A small helical binder for a ParB/Sulfiredoxin domain

How do you hold on to a surface that offers only modest hydrophobic patches, scattered among loops, helices and the polar edge of a strand? That was the chemical problem posed by this site on a ParB/Sulfiredoxin domain-containing protein from Pseudomonadota. A binder had to cover nonpolar side chains while finding partners for the backbone groups beside them. All the structures and binding outcomes here came from computation, and none from measurement.

The target sequence, possibly one domain of a larger protein, was: MQTIYTIHAPDSEKLEHVIAEMRERGAPTIRVVDCGDFFMALEGSHRVPAAAVLGITPTLVVLEQDDLVDADSLDWQDYLQAGQQYTAAELAGEVRGHGNCSYSFDKL

The starting binder, a miniprotein of 66 residues, was: SERLLRAFREAGERAESPEAYTRLILAVFKVIHEGRLSPEEARGFNEAANTLIPRMHEAARALAAQ

This is the structural model for those sequences.
Amino acid sequence: MQTIYTIHAPDSEKLEHVIAEMRERGAPTIRVVDCGDFFMALEGSHRVPAAAVLGITPTLVVLEQDDLVDADSLDWQDYLQAGQQYTAAELAGEVRGHGNCSYSFDKL
Amino acid sequence: SERLLRAFREAGERAESPEAYTRLILAVFKVIHEGRLSPEEARGFNEAANTLIPRMHEAARALAAQ
């Protein structure tokens, strides 16, 4: 059992569209930070719950805590300064502070 | 919001199809998305969605086995 936290709650209409797309395209690839007992997702606030609904396990790209991530590569406009880089650890902290959405998956 | 959470849990106990479960799951996420919940309340709704998801998969498997 693996738990993935996301920063945003999904919008239901967008989630329906993402579910439909994912039926065609298969498992999403999601950048995450490994926090021991769980993962903090840097992306996929709709793709992660869509995968959960479909019973598909996402493919995880696990970042090191000191890895730098461009804010412009994320859809977090309200939380991050455009053009800035942040460590994966800093971003995981934002997910923890703002996110109360989590999803459980069976092991790969 | 406890009344609403209880209603979702009760509807989940009565759901009889994967489509009924999916509709409930989406409704729970809509409530969370509206952002009117405390963190503790949001976790409660999130847990309800996570309980419904495996039940939806079980219902889908049961239909496929017929």

The binder met the target with its second and third helices. On the second, L26, F29, I32 and H33 lay against the target's stretch from A9 to E16, with F29 also reaching the target's Y103. On the third, N46 and N50 faced the target strand around S102, while I53, M56 and H57 met the end of a target helix and the loop beyond it, from A52 to G55. Each candidate carried one edit to the best binder so far, which we will call the template.

Candidate 1. The edit was M to Y at position 56, and per the model it probably impaired recognition of the target. The methionine, on the binder's third helix, had packed against the target's V53. The tyrosine only grazed V53 and the target's R23, although the binder's H57 gained contact with the target's L54. A broad, rigid ring apparently fitted against the valine less well than an aliphatic chain. The template kept its methionine.

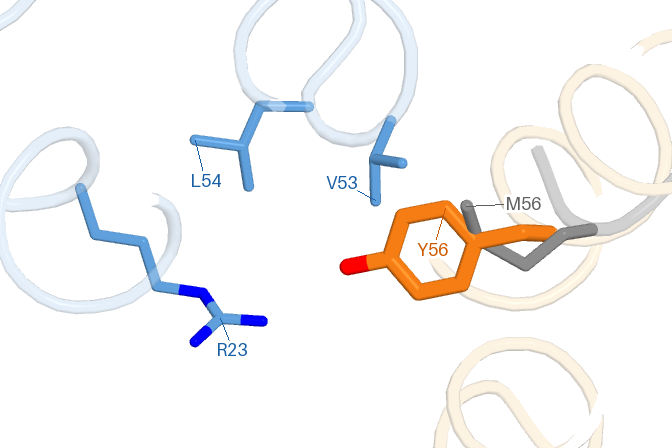
M to Y at binder position 56 beside target R23, V53 and L54, with the old side chain in gray, the new one in orange and the target's residues in blue. The close-ups each come from a single predicted structure, whose polar contacts are dashed; the text counts only contacts that most of the models share.

Candidate 2. With H to Q at position 57, predicted affinity stayed about level. The histidine had hydrogen-bonded to the target backbone at A52, V53 and G55, where a helix ends and carbonyl groups typically need partners. Glutamine, a hydrogen-bond donor of similar reach, kept the bonds to A52 and V53 but not the one to G55. That seemed an adequate substitute in this setting, but with no gain it was not adopted.

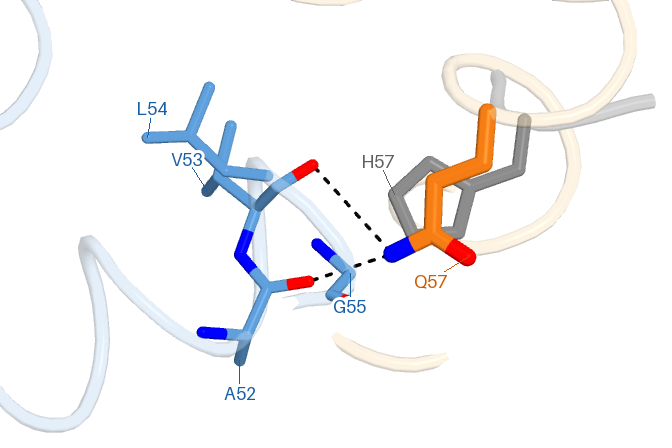
H to Q at binder position 57, with target A52, V53, L54 and G55.

Candidate 3. For F to V at position 29, the expected effect on affinity was severely detrimental. The phenylalanine had extended from the second helix to the target's P10, L15 and Y103, linking a loop, a helix and a strand. With valine, the binder could no longer be placed reliably on the target. A short, branched side chain presumably could not span a patch that had suited an aromatic ring. F29 stayed.

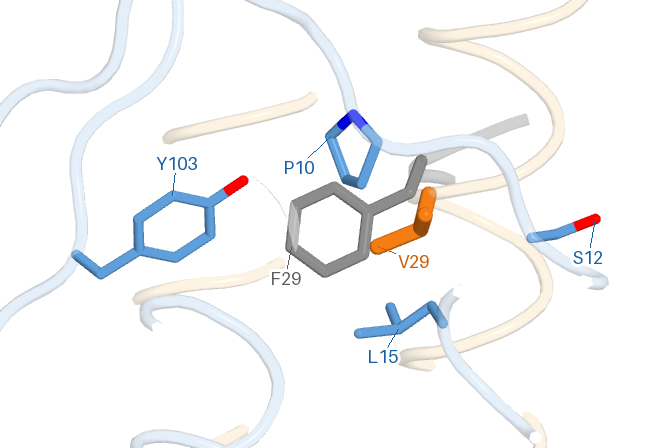
F to V at binder position 29, with target P10, S12, L15 and Y103.

Candidate 4. It seemed from the calculation that L to K at position 52 was highly unfavorable to binding. This leucine on the third helix had made no persistent contact with the target, yet the lysine version had no convincing bound arrangement. Interface contacts did not explain the result. Perhaps the leucine helped the binder's own helices pack, a job poorly suited to a charged side chain. The edit was dropped.

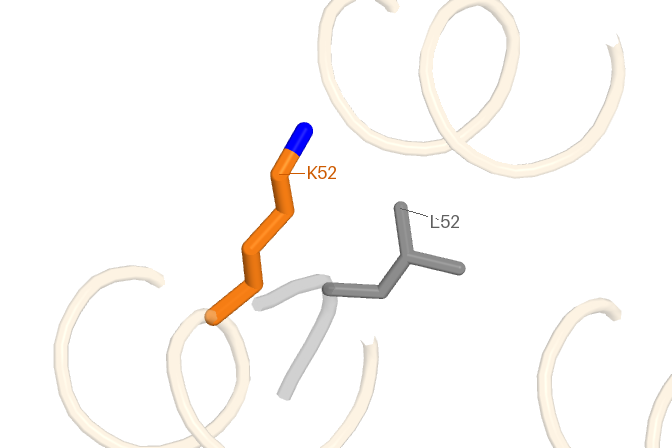
L to K at binder position 52, with no target residue near enough to be drawn.

Candidate 5. Changing I to T at position 53 made the binder, by prediction, bind the target much worse. The isoleucine had rested on the target's A52, and with threonine the model found no dependable docking. Threonine retains the branch near the backbone, but it is shorter and carries a hydroxyl. Both the lost reach and the added polarity could have counted against it opposite an alanine methyl group. The template was unchanged.

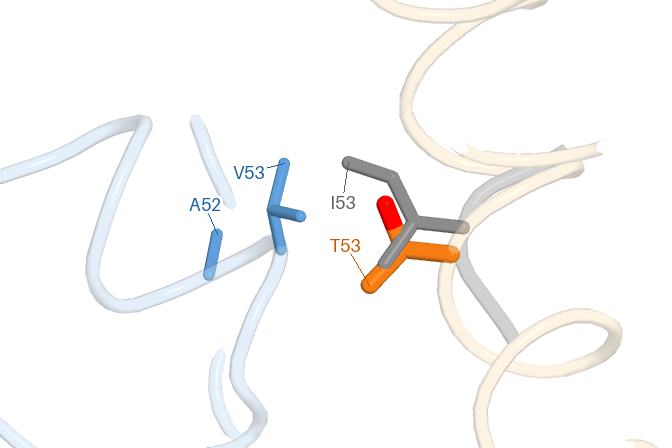
I to T at binder position 53, with target A52 and V53.

Candidate 6. After I to V at position 53, the computed affinity was lower. Valine only brushed the target's A52, where isoleucine had packed against it, and the binder's F29 lost contact with the target's L15. Valine has roughly the shape of threonine without the hydroxyl, and its penalty was smaller. Together, the two edits suggested that this position needed both a nonpolar surface and the full length of isoleucine, which was retained.

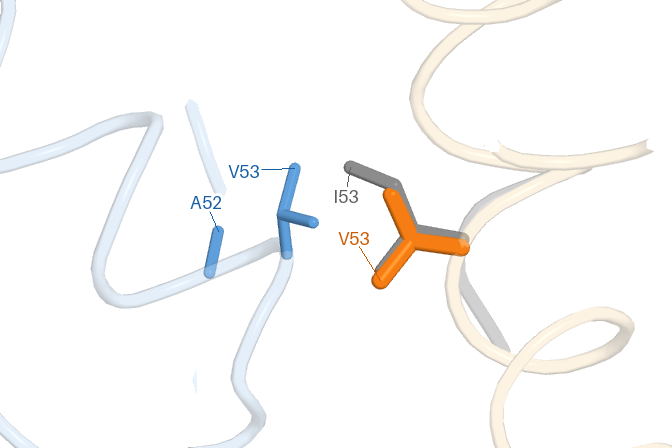
I to V at binder position 53, with target A52 and V53.

Candidate 7. According to the model, N to S at position 46 probably impaired recognition severely. The asparagine had packed on the target's C101 and hydrogen-bonded to both the backbone and the side chain of its S102. The serine version yielded no trustworthy complex. An amide can donate and accept hydrogen bonds at once, a good match for a strand edge, and the shorter serine likely could not reproduce that geometry. N46 remained.

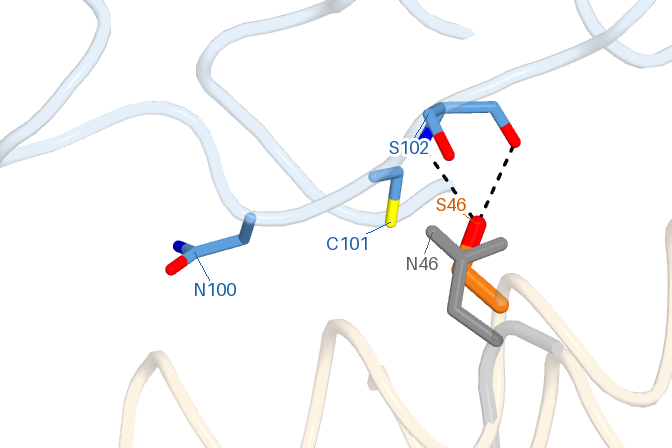
N to S at binder position 46, with target N100, C101 and S102.

Candidate 8. With I to F at position 25, predicted affinity went sharply down. The isoleucine, on the second helix, had only skimmed the target's V53. Phenylalanine packed against the target's L15, P49, V53 and Y103, and the binder's H57 picked up packing on G55. However, the binder's F29 lost the target's L15, and N46 lost its bond to the S102 side chain. The ring may have made room for itself by disturbing its neighbors, so that added contact did not mean a better fit. It was not kept.

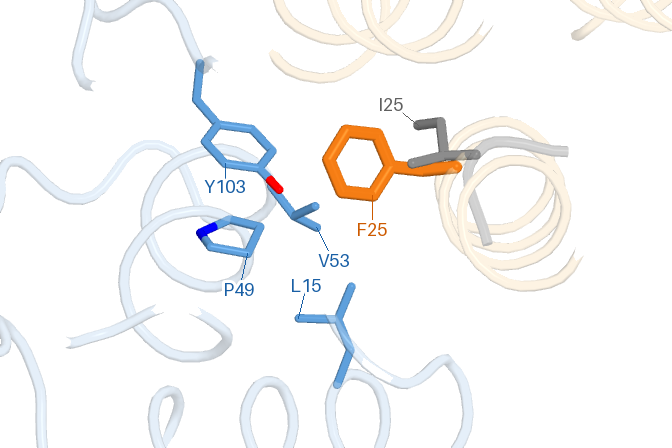
I to F at binder position 25, with target L15, P49, V53 and Y103.

Candidate 9. The modelled effect of L to E at position 26 was strongly detrimental to affinity. The leucine had packed on the target's L15 and E16, with its backbone hydrogen-bonded to the target's S12. With glutamate, the binder's placement became uncertain. The edit put a negative charge where it would face a leucine and another glutamate, so lost hydrophobic contact and charge repulsion were both plausible causes. The leucine stayed.

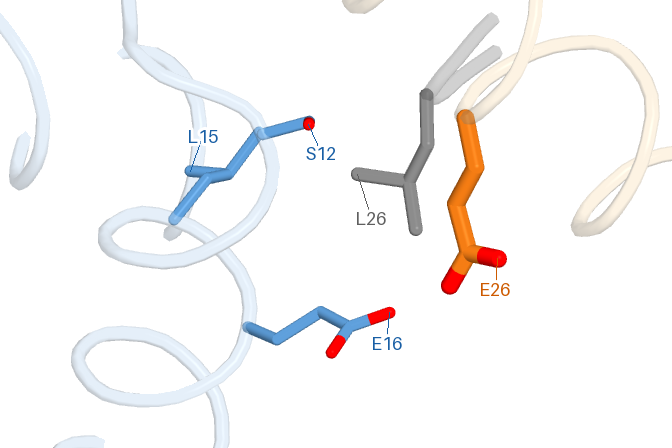
L to E at binder position 26, with target S12, L15 and E16.

Candidate 10. Placed in the template, N to I at position 50 appeared very unfavorable to predicted binding. One helical turn from N46, this asparagine had also hydrogen-bonded to the backbone of the target's S102. Isoleucine has no side-chain group that can do so, and no reliable complex emerged. Covering a polar backbone group without giving it a partner is usually costly, and that may have happened here. The template kept N50.

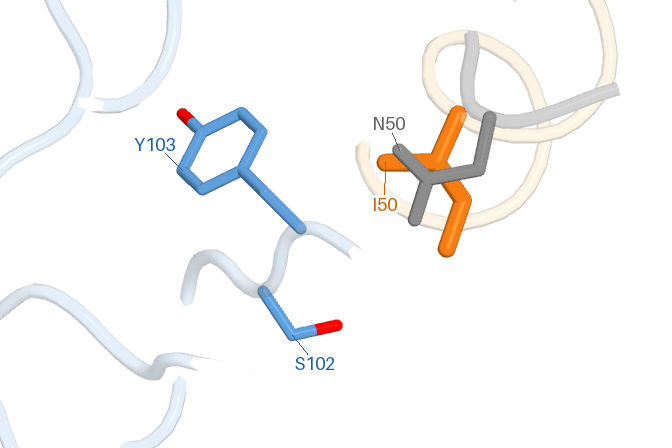
N to I at binder position 50, with target S102 and Y103.

Candidate 11. The edit M to K at position 56 was predicted to make the binder bind better. Where methionine had packed on the target's V53, lysine hydrogen-bonded to that residue's backbone. Next door, the binder's H57 gave up its bonds to V53 and G55 and gained packing on the target's L54. An amino group on a flexible chain can suit the carbonyls at a helix end, which may have outweighed those losses. This candidate became the template.

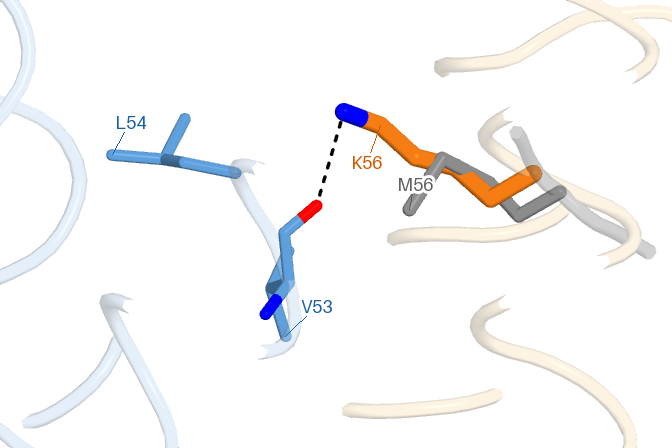
M to K at binder position 56, with target V53 and L54.

Candidate 12. After H to Q at position 57, now alongside K56, the computed affinity was far lower. In this template, histidine had bonded to the backbone of the target's A52 and packed on V53, L54 and G55. Glutamine bonded to the A52 and V53 backbone but kept only the packing on G55. The same edit had been neutral beside M56, so its cost depended on its neighbor. With lysine there, the ring's packing may have mattered more. H57 was retained.

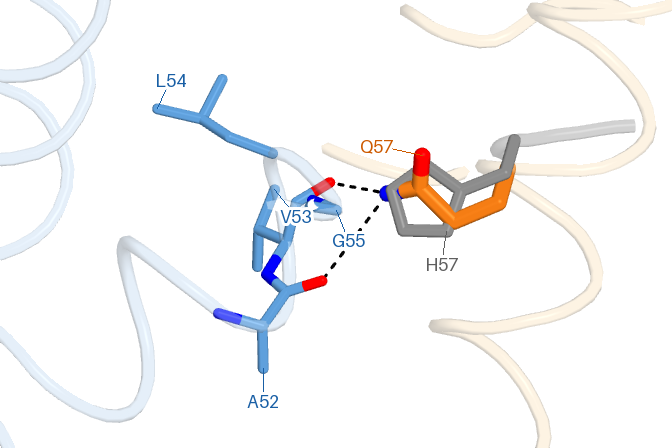
H to Q at binder position 57 in the K56 template, with target A52, V53, L54 and G55.

Candidate 13. Per the model, I to A at position 25 probably did great harm to recognition. The isoleucine had made only glancing contact with the target's V53, yet the alanine version had no well-defined position on the target. So slight a contact hardly explained the loss. Since the larger phenylalanine had also fared badly, isoleucine may have filled a space of particular size, supporting the residues around it. The template stood.

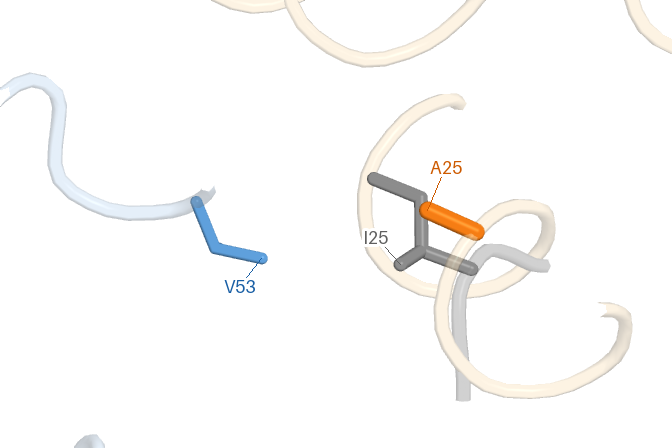
I to A at binder position 25, with target V53.

Candidate 14. With H to E at position 33, expected affinity fell steeply. The histidine, on the second helix, had lain against P10 and D11 in a target loop, and the glutamate version could not be docked with any assurance. A flat ring is a natural partner for proline, whereas a carboxylate would lose that packing and could repel the aspartate. The edit was discarded.

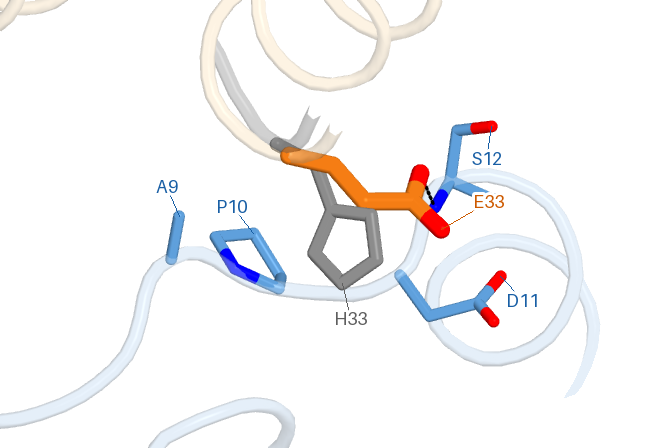
H to E at binder position 33, with target A9, P10, D11 and S12.

Candidate 15. For K to L at position 56, the predicted effect on affinity was beneficial. Leucine traded the lysine's backbone bond for packing against the target's V53. The binder's H57 lost contact with the target's L54 but recovered its bonds to the V53 and G55 backbone. Methionine had made much the same contacts, so these alone did not explain leucine's advantage. Its compact, less flexible side chain may have settled on the valine more readily. This became the new template.

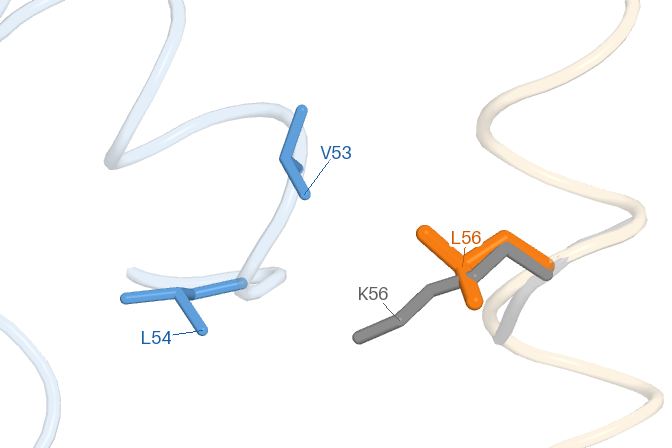
K to L at binder position 56, with target V53 and L54.

Candidate 16. It seemed that A to G at position 27 was inconsequential for computed binding. Neither residue made lasting contact with the target from this spot on the second helix. Glycine tends to weaken helices, but no clear penalty appeared here. With no benefit either, the template kept its alanine.

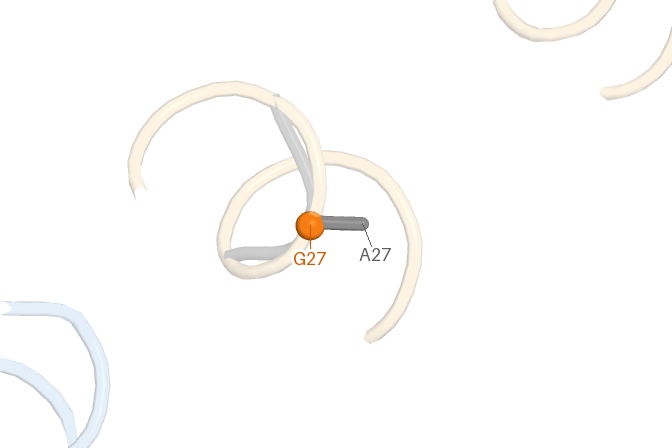
A to G at binder position 27, with no target residue within drawing range.

The best design overall was candidate 15, which differed from the start only by M to L at position 56, reached by way of lysine. It was predicted to bind far better than the starting binder, and its interface was modelled with confidence.

Its sequence was: SERLLRAFREAGERAESPEAYTRLILAVFKVIHEGRLSPEEARGFNEAANTLIPRLHEAARALAAQ

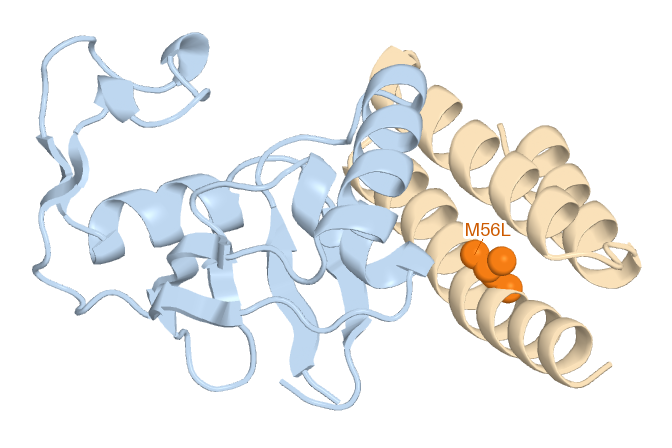
The whole final complex, with the target in pale blue, the binder in pale orange and the altered side chain, L56, as orange spheres.

So what did this target want from a binder? On the second helix, the predictions favored nonpolar L26 against the target's L15 and E16, aromatic F29 across P10, L15 and Y103, and the H33 ring against the loop from A9 to D11. I32 also packed on the target's A9 and C101, but was never varied. On the third helix, they favored amides at N46 and N50 for the backbone of the target's S102, a full-length I53 on A52 and V53, and a hydrogen-bond donor at 57 for the backbone from A52 to G55, with histidine the safer choice. At binder position 56, facing the target's V53, leucine did best, followed by lysine, methionine and tyrosine.

The predictions argued against glutamate at binder positions 26 and 33, near the target's acidic residues, against shortening the side chains at 29, 46 and 53, and against replacing the amide at 50 with a hydrocarbon. They also favored leaving the binder's I25 and L52 alone, even though these made little or no direct contact with the target.